# Design review: a nanobody against a Woesebacteria four helix bundle protein

The target is a four helix bundle protein from Candidatus Woesebacteria, or possibly one domain of it.

Target sequence: MSSSFGGIPRSLERGGCHKITKKFPKDELYGVISQLRRASSSVPANIVEGFYRHSTKELINFLFNARGSTGEVIYFLLLSKDLGYIDQERYIKMREKCELLAMSINALINSLNKK

Starting nanobody, numbered sequentially along the chain: QVQLVESGGGSAQPGGSLRLSCAVSGSTSNIFFAGWFRQAPGKQRELVARIIREDGATNYADSVKGRFTISRDNGWNTVYLQSNSLKPEDSAVYYCNVVTAYDGFWLLPAYWGQGTQVTVSS

This is the structural model for those sequences.
């Protein structure tokens, strides 16, 4: 894992979504595979962008974007389960990881808004 | 898991200096960002300064640029905020923040200390 990329490993989004989409039908390459990989990479990208900004308001805005992308990942995971590309057990495990991430993002937003 | 303890707060006269320290214990190898935020009564917590592990790049709030300097030791066991030319507007509770890049595959947990009070007399 290279540290030259600003310290957030590109493989964060690959540890789950990239691996499971390797087994999806190839005709989904530009469909579900592409969308799931894009959404999952957008989460850490927005978090990193927010931390490079100068103000708390900008940081919060990027954290909102990251939270939105997390919901998009959950949607495409559900779609993948409904289409039979992943089973119920795998969907639940990955959804739970996404929910933990969303909770972390929410906790950070709340701490930044604390009075 | 990472635990943070701030120290170095206290009272200062306008124009004075304080050096805040954040002792970082636990698994420090995954730290991506470290920073200082502050919160005055009735206000939102606001960014003061941050430092990126990978290249040492720093970022400062406009209100503290040229007066405050963030730094850290080589092991990231301590993160510092050198606060010079202090103003009454700098009075706040100062919180150390660390964000780790690795916790399993997805998690980017943020850790916060309990805070240290800085009071600059008016």
């Amino acid at each position: 894992m290279s540290s030259s990329f600003g310290g957030i490993p590109r493989s964060l989004e690959r540890g789950g979504c990239h691996k499971i989409t390797k087994k999806f039908p190839k005709d989904e390459l530009y469909g579900v595979i592409s969308q799931l990989r894009r959404a999952s990479s957008s989460v850490p990208a927005n978090i990193v962008e927010g931390f490079y900004r100068h103000s708390t308001k900008e940081l919060i805005n990027f954290l909102f974007n990251a939270r939105g992308s997390t919901g998009e990942v959950i949607y495409f995971l559900l779609l993948s389960k409904d289409l039979g590309y992943i089973d119920q057990e795998r969907y639940i495990k990955m959804r739970e990881k996404c929910e933990l991430l969303a909770m972390s993002i929410n906790a950070l937003i709340n701490s930044l808004n604390k009075k | 898991q990472v635990q943070l303890v701030e120290s170095g707060g206290g009272s200062a006269q306008p124009g004075g200096s304080l050096r805040l320290s954040c002792a970082v214990s636990g698994s420090t190898s995954n730290i991506f960002f470290a920073g200082w935020f502050r919160q005055a009564p009735g206000k939102q917590r606001e960014l003061v300064a941050r430092i990126i592990r990978e290249d040492g790049a720093t970022n400062y709030a406009d209100s503290v640029k040229g007066r405050f300097t963030i730094s850290r030791d080589n092991g990231w066991n301590t993160v510092y905020l050198q606060s010079n030319s202090l103003k009454p507007e700098d009075s706040a509770v100062y919180y150390c923040n660390v964000v780790t890049a690795y916790d399993g595959f997805w998690l980017l947990p943020a850790y916060w200390g309990q805070g240290t009070q800085v009071t600059v007399s008016s």

Every structure and outcome here is a computed prediction, not a laboratory measurement.

## F32W+E54Y

Carrying F32W+E54Y, the binder is predicted to engage the target about as well as the starting design, which is the first baseline. The mutations enlarge an aromatic side chain in CDR1 and replace an acid with a ring in CDR2. Neither design settles into a reliable pose, so the extra aromatic surface has no identifiable partner. The baseline stays.

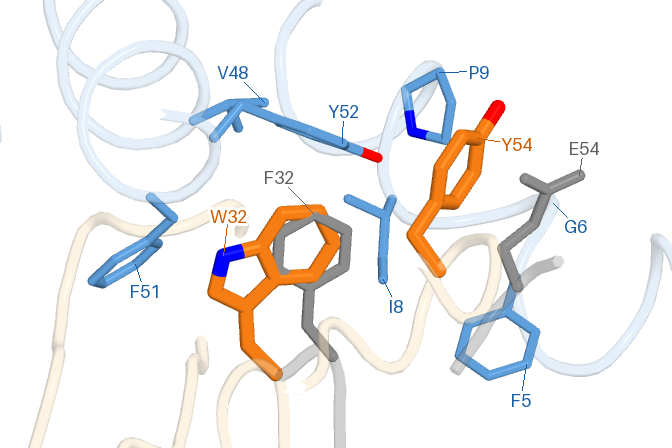
F32W+E54Y near target Phe5, Val48, Phe51 and Tyr52, with old side chains in gray, new ones in orange and target residues in blue. Here and below, any dashes link polar atoms that lie close in one sampled model; only those that persist from model to model count as bonds in the text.

## F32L

F32L is likely detrimental to binding relative to the baseline. Leucine keeps this CDR1 position hydrophobic but gives up the flat ring. The binder's placement is uncertain before and after, so no particular contact explains the decline. The mutation is dropped.

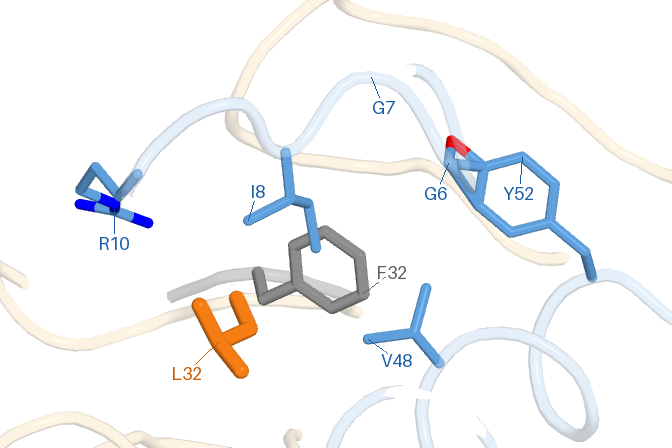
F32L with target Ile8, Arg10, Val48 and Tyr52.

## L107Q+L108N

Predicted binding after L107Q+L108N is weaker. Adjacent CDR3 leucines become polar amides, which cost more to bury unless they find hydrogen-bond partners. The loop may need its hydrophobic surface, but without a dependable pose that is only an inference. Both leucines stay.

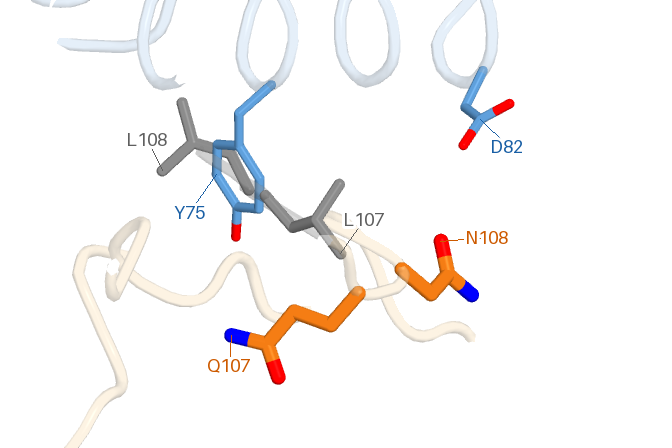
L107Q+L108N near target Tyr75 and Asp82, with the old binder laid onto the new pose.

## F32L+N59D

The effect of F32L+N59D is a reduction in predicted target engagement. The CDR1 leucine returns alongside a new negative charge in CDR2, and the pose remains unresolved. Since F32L is unfavorable alone, this variant says little about binder Asp59. Neither mutation is kept.

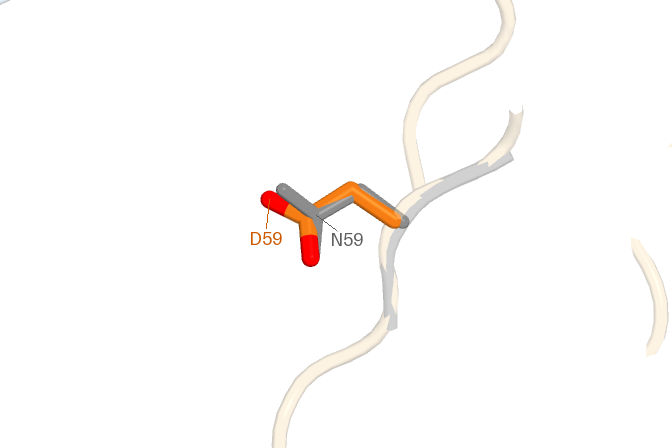
N59D, with the old binder laid onto the new pose and no target residue close enough to draw.

## F33V+R50Y

The F33V+R50Y variant is predicted to be a greatly improved binder. Where there was no credible pose, there is now a defined one, in which binder Val33 in CDR1 and Tyr50 in CDR2 both rest against target Phe51.

A compact aliphatic side chain and an aromatic one are natural partners for an exposed phenyl ring. Valine may leave room that phenylalanine occupied, while tyrosine removes a positive charge from the patch. The mutations arrive together, so neither can take the credit alone. Both enter the new baseline.

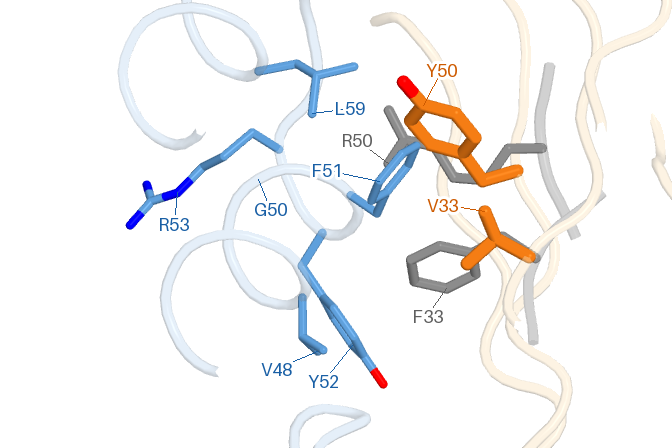
F33V+R50Y with target Val48, Phe51, Tyr52 and Arg53.

## W106S+A110W

With W106S+A110W, the predicted interaction is severely undermined. In the baseline, CDR3 Trp106 lies against target Gly15, Ser40, Val43, Val73, Lys97, Cys98 and Leu101, while binder Ala110 only grazes target Leu108. The variant loses its defined pose.

Serine cannot cover the surface that an indole does, which is a plausible cause, although the added bulk at binder position 110 could also interfere. The baseline is unchanged.

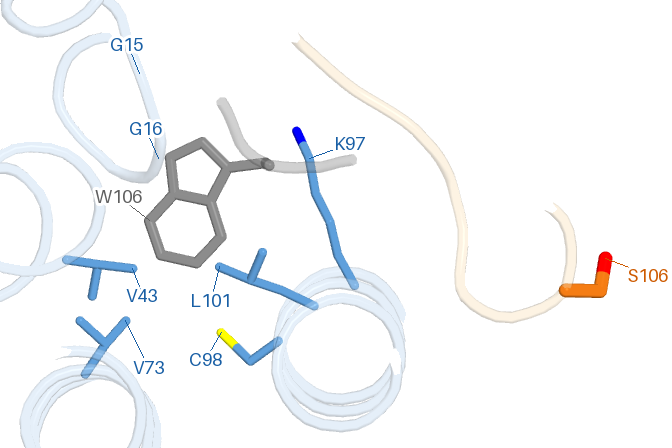
W106S laid onto the earlier design's pose, with target Gly15, Val43, Val73, Lys97, Cys98 and Leu101.

## Y50F+I52T

Carrying Y50F+I52T, the binder forms a weaker predicted interaction than the baseline. In CDR2, Phe50 keeps the contact with target Phe51 and also reaches target Tyr52. Binder Ile52 had packed against that tyrosine, but the smaller, more polar threonine only skims it.

The pose also moves. Binder Phe32 leaves target Phe51 for Pro9 and Leu12, framework Phe37 picks up target Phe51, and framework Leu47 loses target His54 and Ser55. Poorer packing at binder position 52 may be responsible, but the missing hydroxyl at 50 cannot be excluded. Both mutations are discarded.

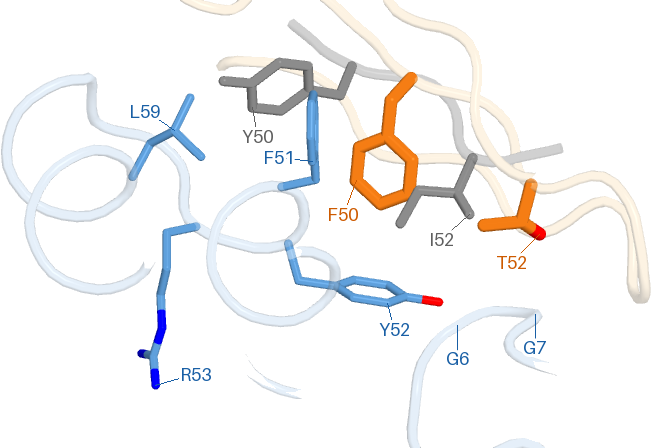
Y50F+I52T with target Phe51, Tyr52, Arg53 and Leu59.

## F32W+L108Y

F32W+L108Y is likely to be highly detrimental to binding. In the baseline, CDR1 Phe32 sits against target Val48 and Phe51, and CDR3 Leu108 against target Ile47 and Leu101. With larger rings at both positions, no reliable pose remains. Crowding against these helical residues is a reasonable guess, though it cannot be assigned to either mutation. Neither is carried forward.

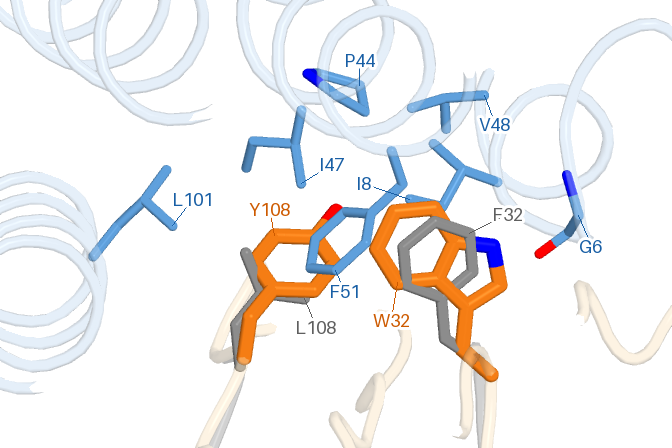
F32W+L108Y with target Ile47, Val48, Phe51 and Leu101.

## F32Y+F105Y

Predicted binding after F32Y+F105Y is much weaker. Each mutation adds only a hydroxyl, yet the binder can no longer be placed with confidence. Both original rings face nonpolar surface: binder Phe32 meets target Val48 and Phe51, and CDR3 Phe105 meets target Pro9, Pro44 and Val48. A hydroxyl at either site may lack room or a hydrogen-bond partner. The baseline keeps both phenylalanines.

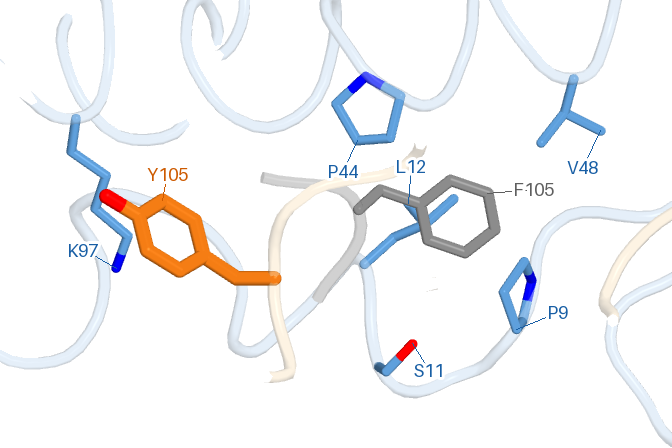
F105Y laid onto the earlier design's pose, with target Pro9, Leu12, Pro44 and Val48.

## V33A+L108I

The effect of V33A+L108I is a sharp fall in predicted engagement. Alanine shortens the CDR1 side chain that met target Phe51. Isoleucine moves the branch point of the CDR3 side chain that lay against target Ile47 and Leu101. The pose is lost although both positions remain nonpolar, suggesting that shape matters at one or both. The variant is set aside.

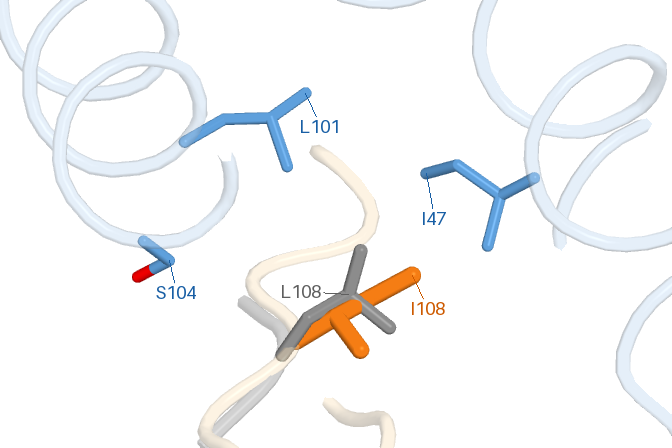
L108I with target Ile47, Leu101 and Ser104.

## L107Y

The L107Y variant is predicted to be an improved binder. CDR3 Leu107 only brushes target Ser104, whereas Tyr107 packs against both Ser104 and Leu100. The longer, flatter side chain appears to reach helix surface that leucine leaves uncovered.

Binder Trp106 loses its contact with target Val73, but the balance is favorable. This single mutation accounts for the gain and joins the baseline.

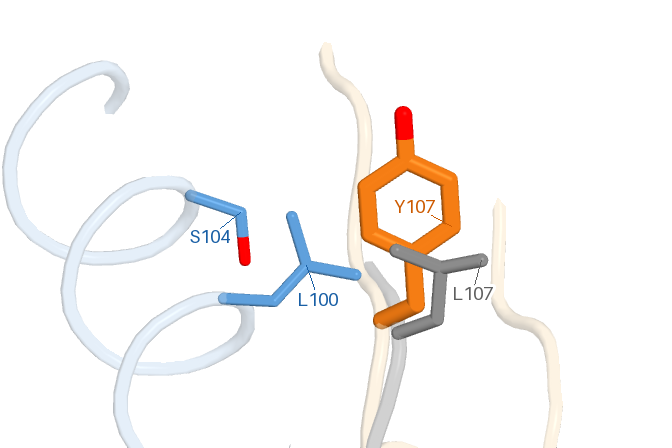
L107Y with target Leu100 and Ser104.

## Y50E+F105D

With Y50E+F105D, the predicted interaction is badly undermined. In the current baseline, CDR2 Tyr50 meets target Phe51, and CDR3 Phe105 meets target Ile8, Pro44, Ile47 and Val48. The variant has no dependable pose.

Both mutations replace a ring with a carboxylate facing hydrophobic surface. That probably sacrifices packing and adds the cost of stripping water from a charge, though the share of each site is unknown. Both rings are retained.

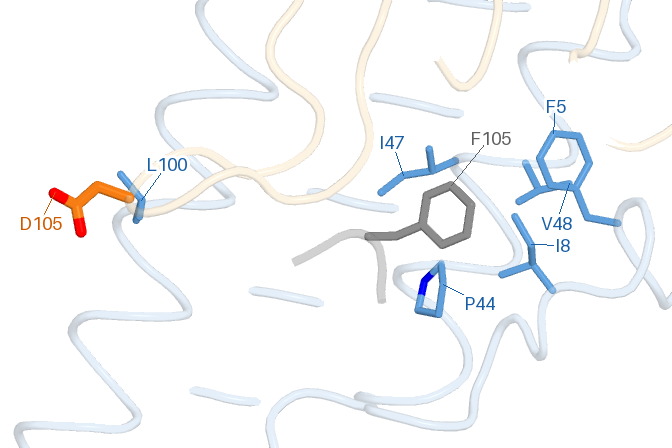
F105D laid onto the earlier design's pose, with target Ile8, Pro44, Ile47 and Val48.

## E54P+D55N

Carrying E54P+D55N, the binder forms a far weaker predicted interaction than the baseline. CDR2 Glu54 only lightly touches target Phe5, Gly6, Gly7 and Ile8, while proline packs against target Phe5 and Tyr52. Binder Asp55 donates no proton but accepts a hydrogen bond from target Tyr52; asparagine merely rests against that residue.

The binder shifts, adding contacts from its Tyr50 to target Leu59, its Ile52 to target Phe51 and its Trp106 to target Val73. Meanwhile, framework Gln39 loses its hydrogen bond to the backbone of target Lys114, the backbone of framework Arg45 loses its bond to target Thr56, and framework Leu47 leaves target His54. The added packing seems not to repay these losses. Proline's rigidity or the neutralized aspartate could drive the shift, and neither mutation is kept.

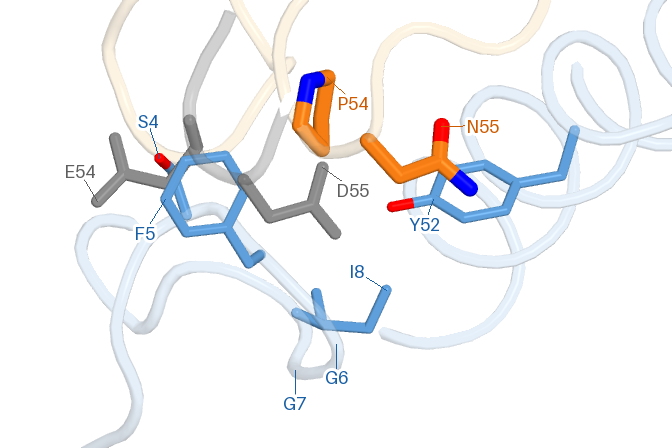
E54P+D55N with target Phe5, Gly6, Gly7, Ile8 and Tyr52.

## W106T

W106T is likely detrimental to binding. The baseline's CDR3 tryptophan lies against target Lys97, Cys98 and Leu101, whereas threonine contacts only target Leu12. This variant isolates the position and supports the inference from the earlier serine: a small polar side chain cannot replace the broad indole. Trp106 stays.

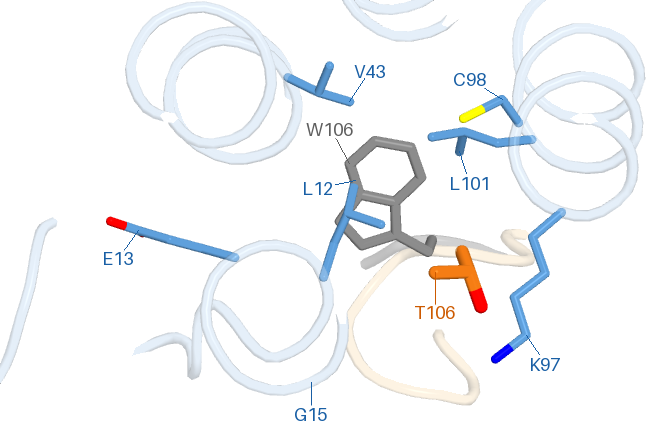
W106T with target Leu12, Lys97, Cys98 and Leu101.

## F32K+P109E

Predicted binding after F32K+P109E is stronger. CDR1 Phe32 packs against target Val48 and Phe51, but lysine makes no lasting target contact. In CDR3, Pro109 has no persistent partner and glutamate just reaches target Ser104. Elsewhere, binder Ile52 gains target Phe51, and binder Ala110 settles against target Leu108.

The mutated residues' own contacts do not explain the gain. Removing the ring or the proline may let neighboring residues seat better, but the effects are not separated. Both mutations enter the baseline.

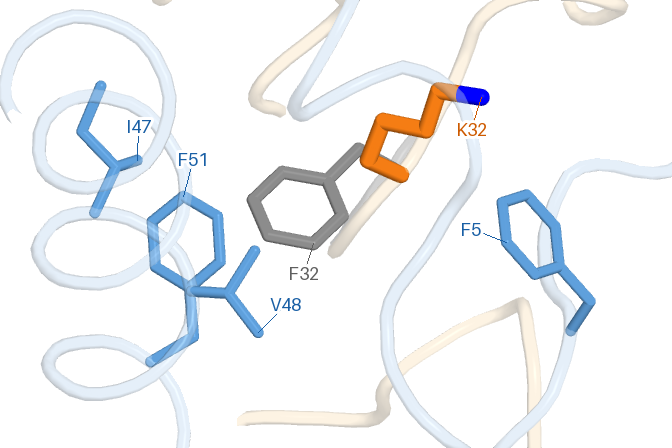
F32K with target Phe5, Ile47, Val48 and Phe51.

## N59W+F105Q

The effect of N59W+F105Q is a large drop in predicted engagement. In the baseline, CDR2 Asn59 hydrogen-bonds to the backbone of target Phe51 and Arg53 and packs against target Tyr52. CDR3 Phe105 covers target Pro44 and Ile47. The variant has no settled pose.

Tryptophan cannot reproduce the small amide's bonding geometry, and glutamine puts a polar group on a nonpolar patch. Either could explain the loss, and the baseline stands.

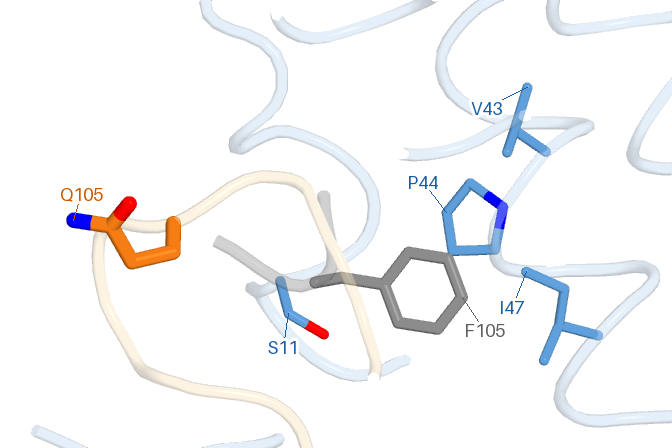
F105Q laid onto the earlier design's pose, with target Ser11, Val43, Pro44 and Ile47.

## The resulting design

The best design carries F32K+F33V+R50Y+L107Y+P109E. It is predicted to bind far better than the starting nanobody, with moderate confidence in the interface.

Final sequence: QVQLVESGGGSAQPGGSLRLSCAVSGSTSNIKVAGWFRQAPGKQRELVAYIIREDGATNYADSVKGRFTISRDNGWNTVYLQSNSLKPEDSAVYYCNVVTAYDGFWYLEAYWGQGTQVTVSS

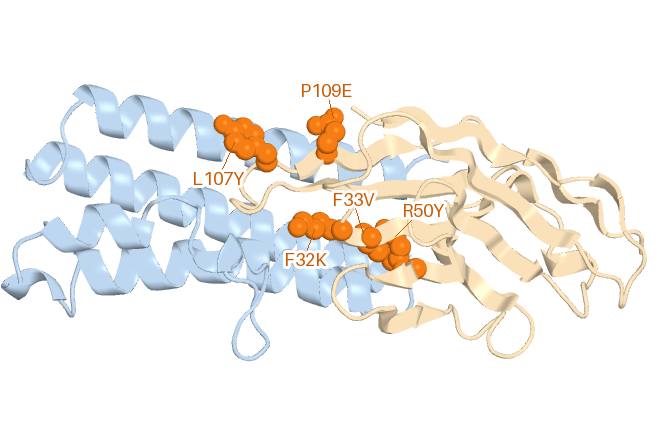
The final complex, with the target in pale blue, the binder in pale orange and side chains that differ from the start as orange spheres.

## What this target wants from a binder

The predictions favor nonpolar side chains around target Phe51, supplied by binder Val33, Tyr50, Ile52 and Val99. Beside that patch, they favor small hydrogen-bonding residues: binder Asp55 for target Tyr52, and binder Asn59 for the backbone of target Phe51 and Arg53.

In CDR3, the favored pattern is phenylalanine at 105 for target Pro44 and Ile47, a broad tryptophan at 106 for the surface around target Val43, Lys97, Cys98 and Leu101, and leucine at 108 for target Ile47 and Ser104. Tyrosine is preferred to leucine at binder position 107, although its contacts are not prominent in the final model. Binder Lys32 and Glu109 are supported only as a pair.

The framework also contributes to the modelled interface. Its Phe37 and Trp112 pack against target Leu112, and its Gln39, Gln44, Arg45, Leu47 and Trp112 form hydrogen bonds involving target Thr56, Ser111, Asn113 and Lys114. Binder Arg45 lies near the like charge of target Lys114, a possible liability that remains untested.

The predictions most directly disfavor a small polar residue at binder position 106. They also argue against polar or charged groups at 105, an acid at 50, reshaping 33 or 108, and disturbing the hydrogen bonds at 55 and 59, though that evidence comes from paired mutations. Extra packing is not favored when it comes with a shifted pose that gives up the framework's hold.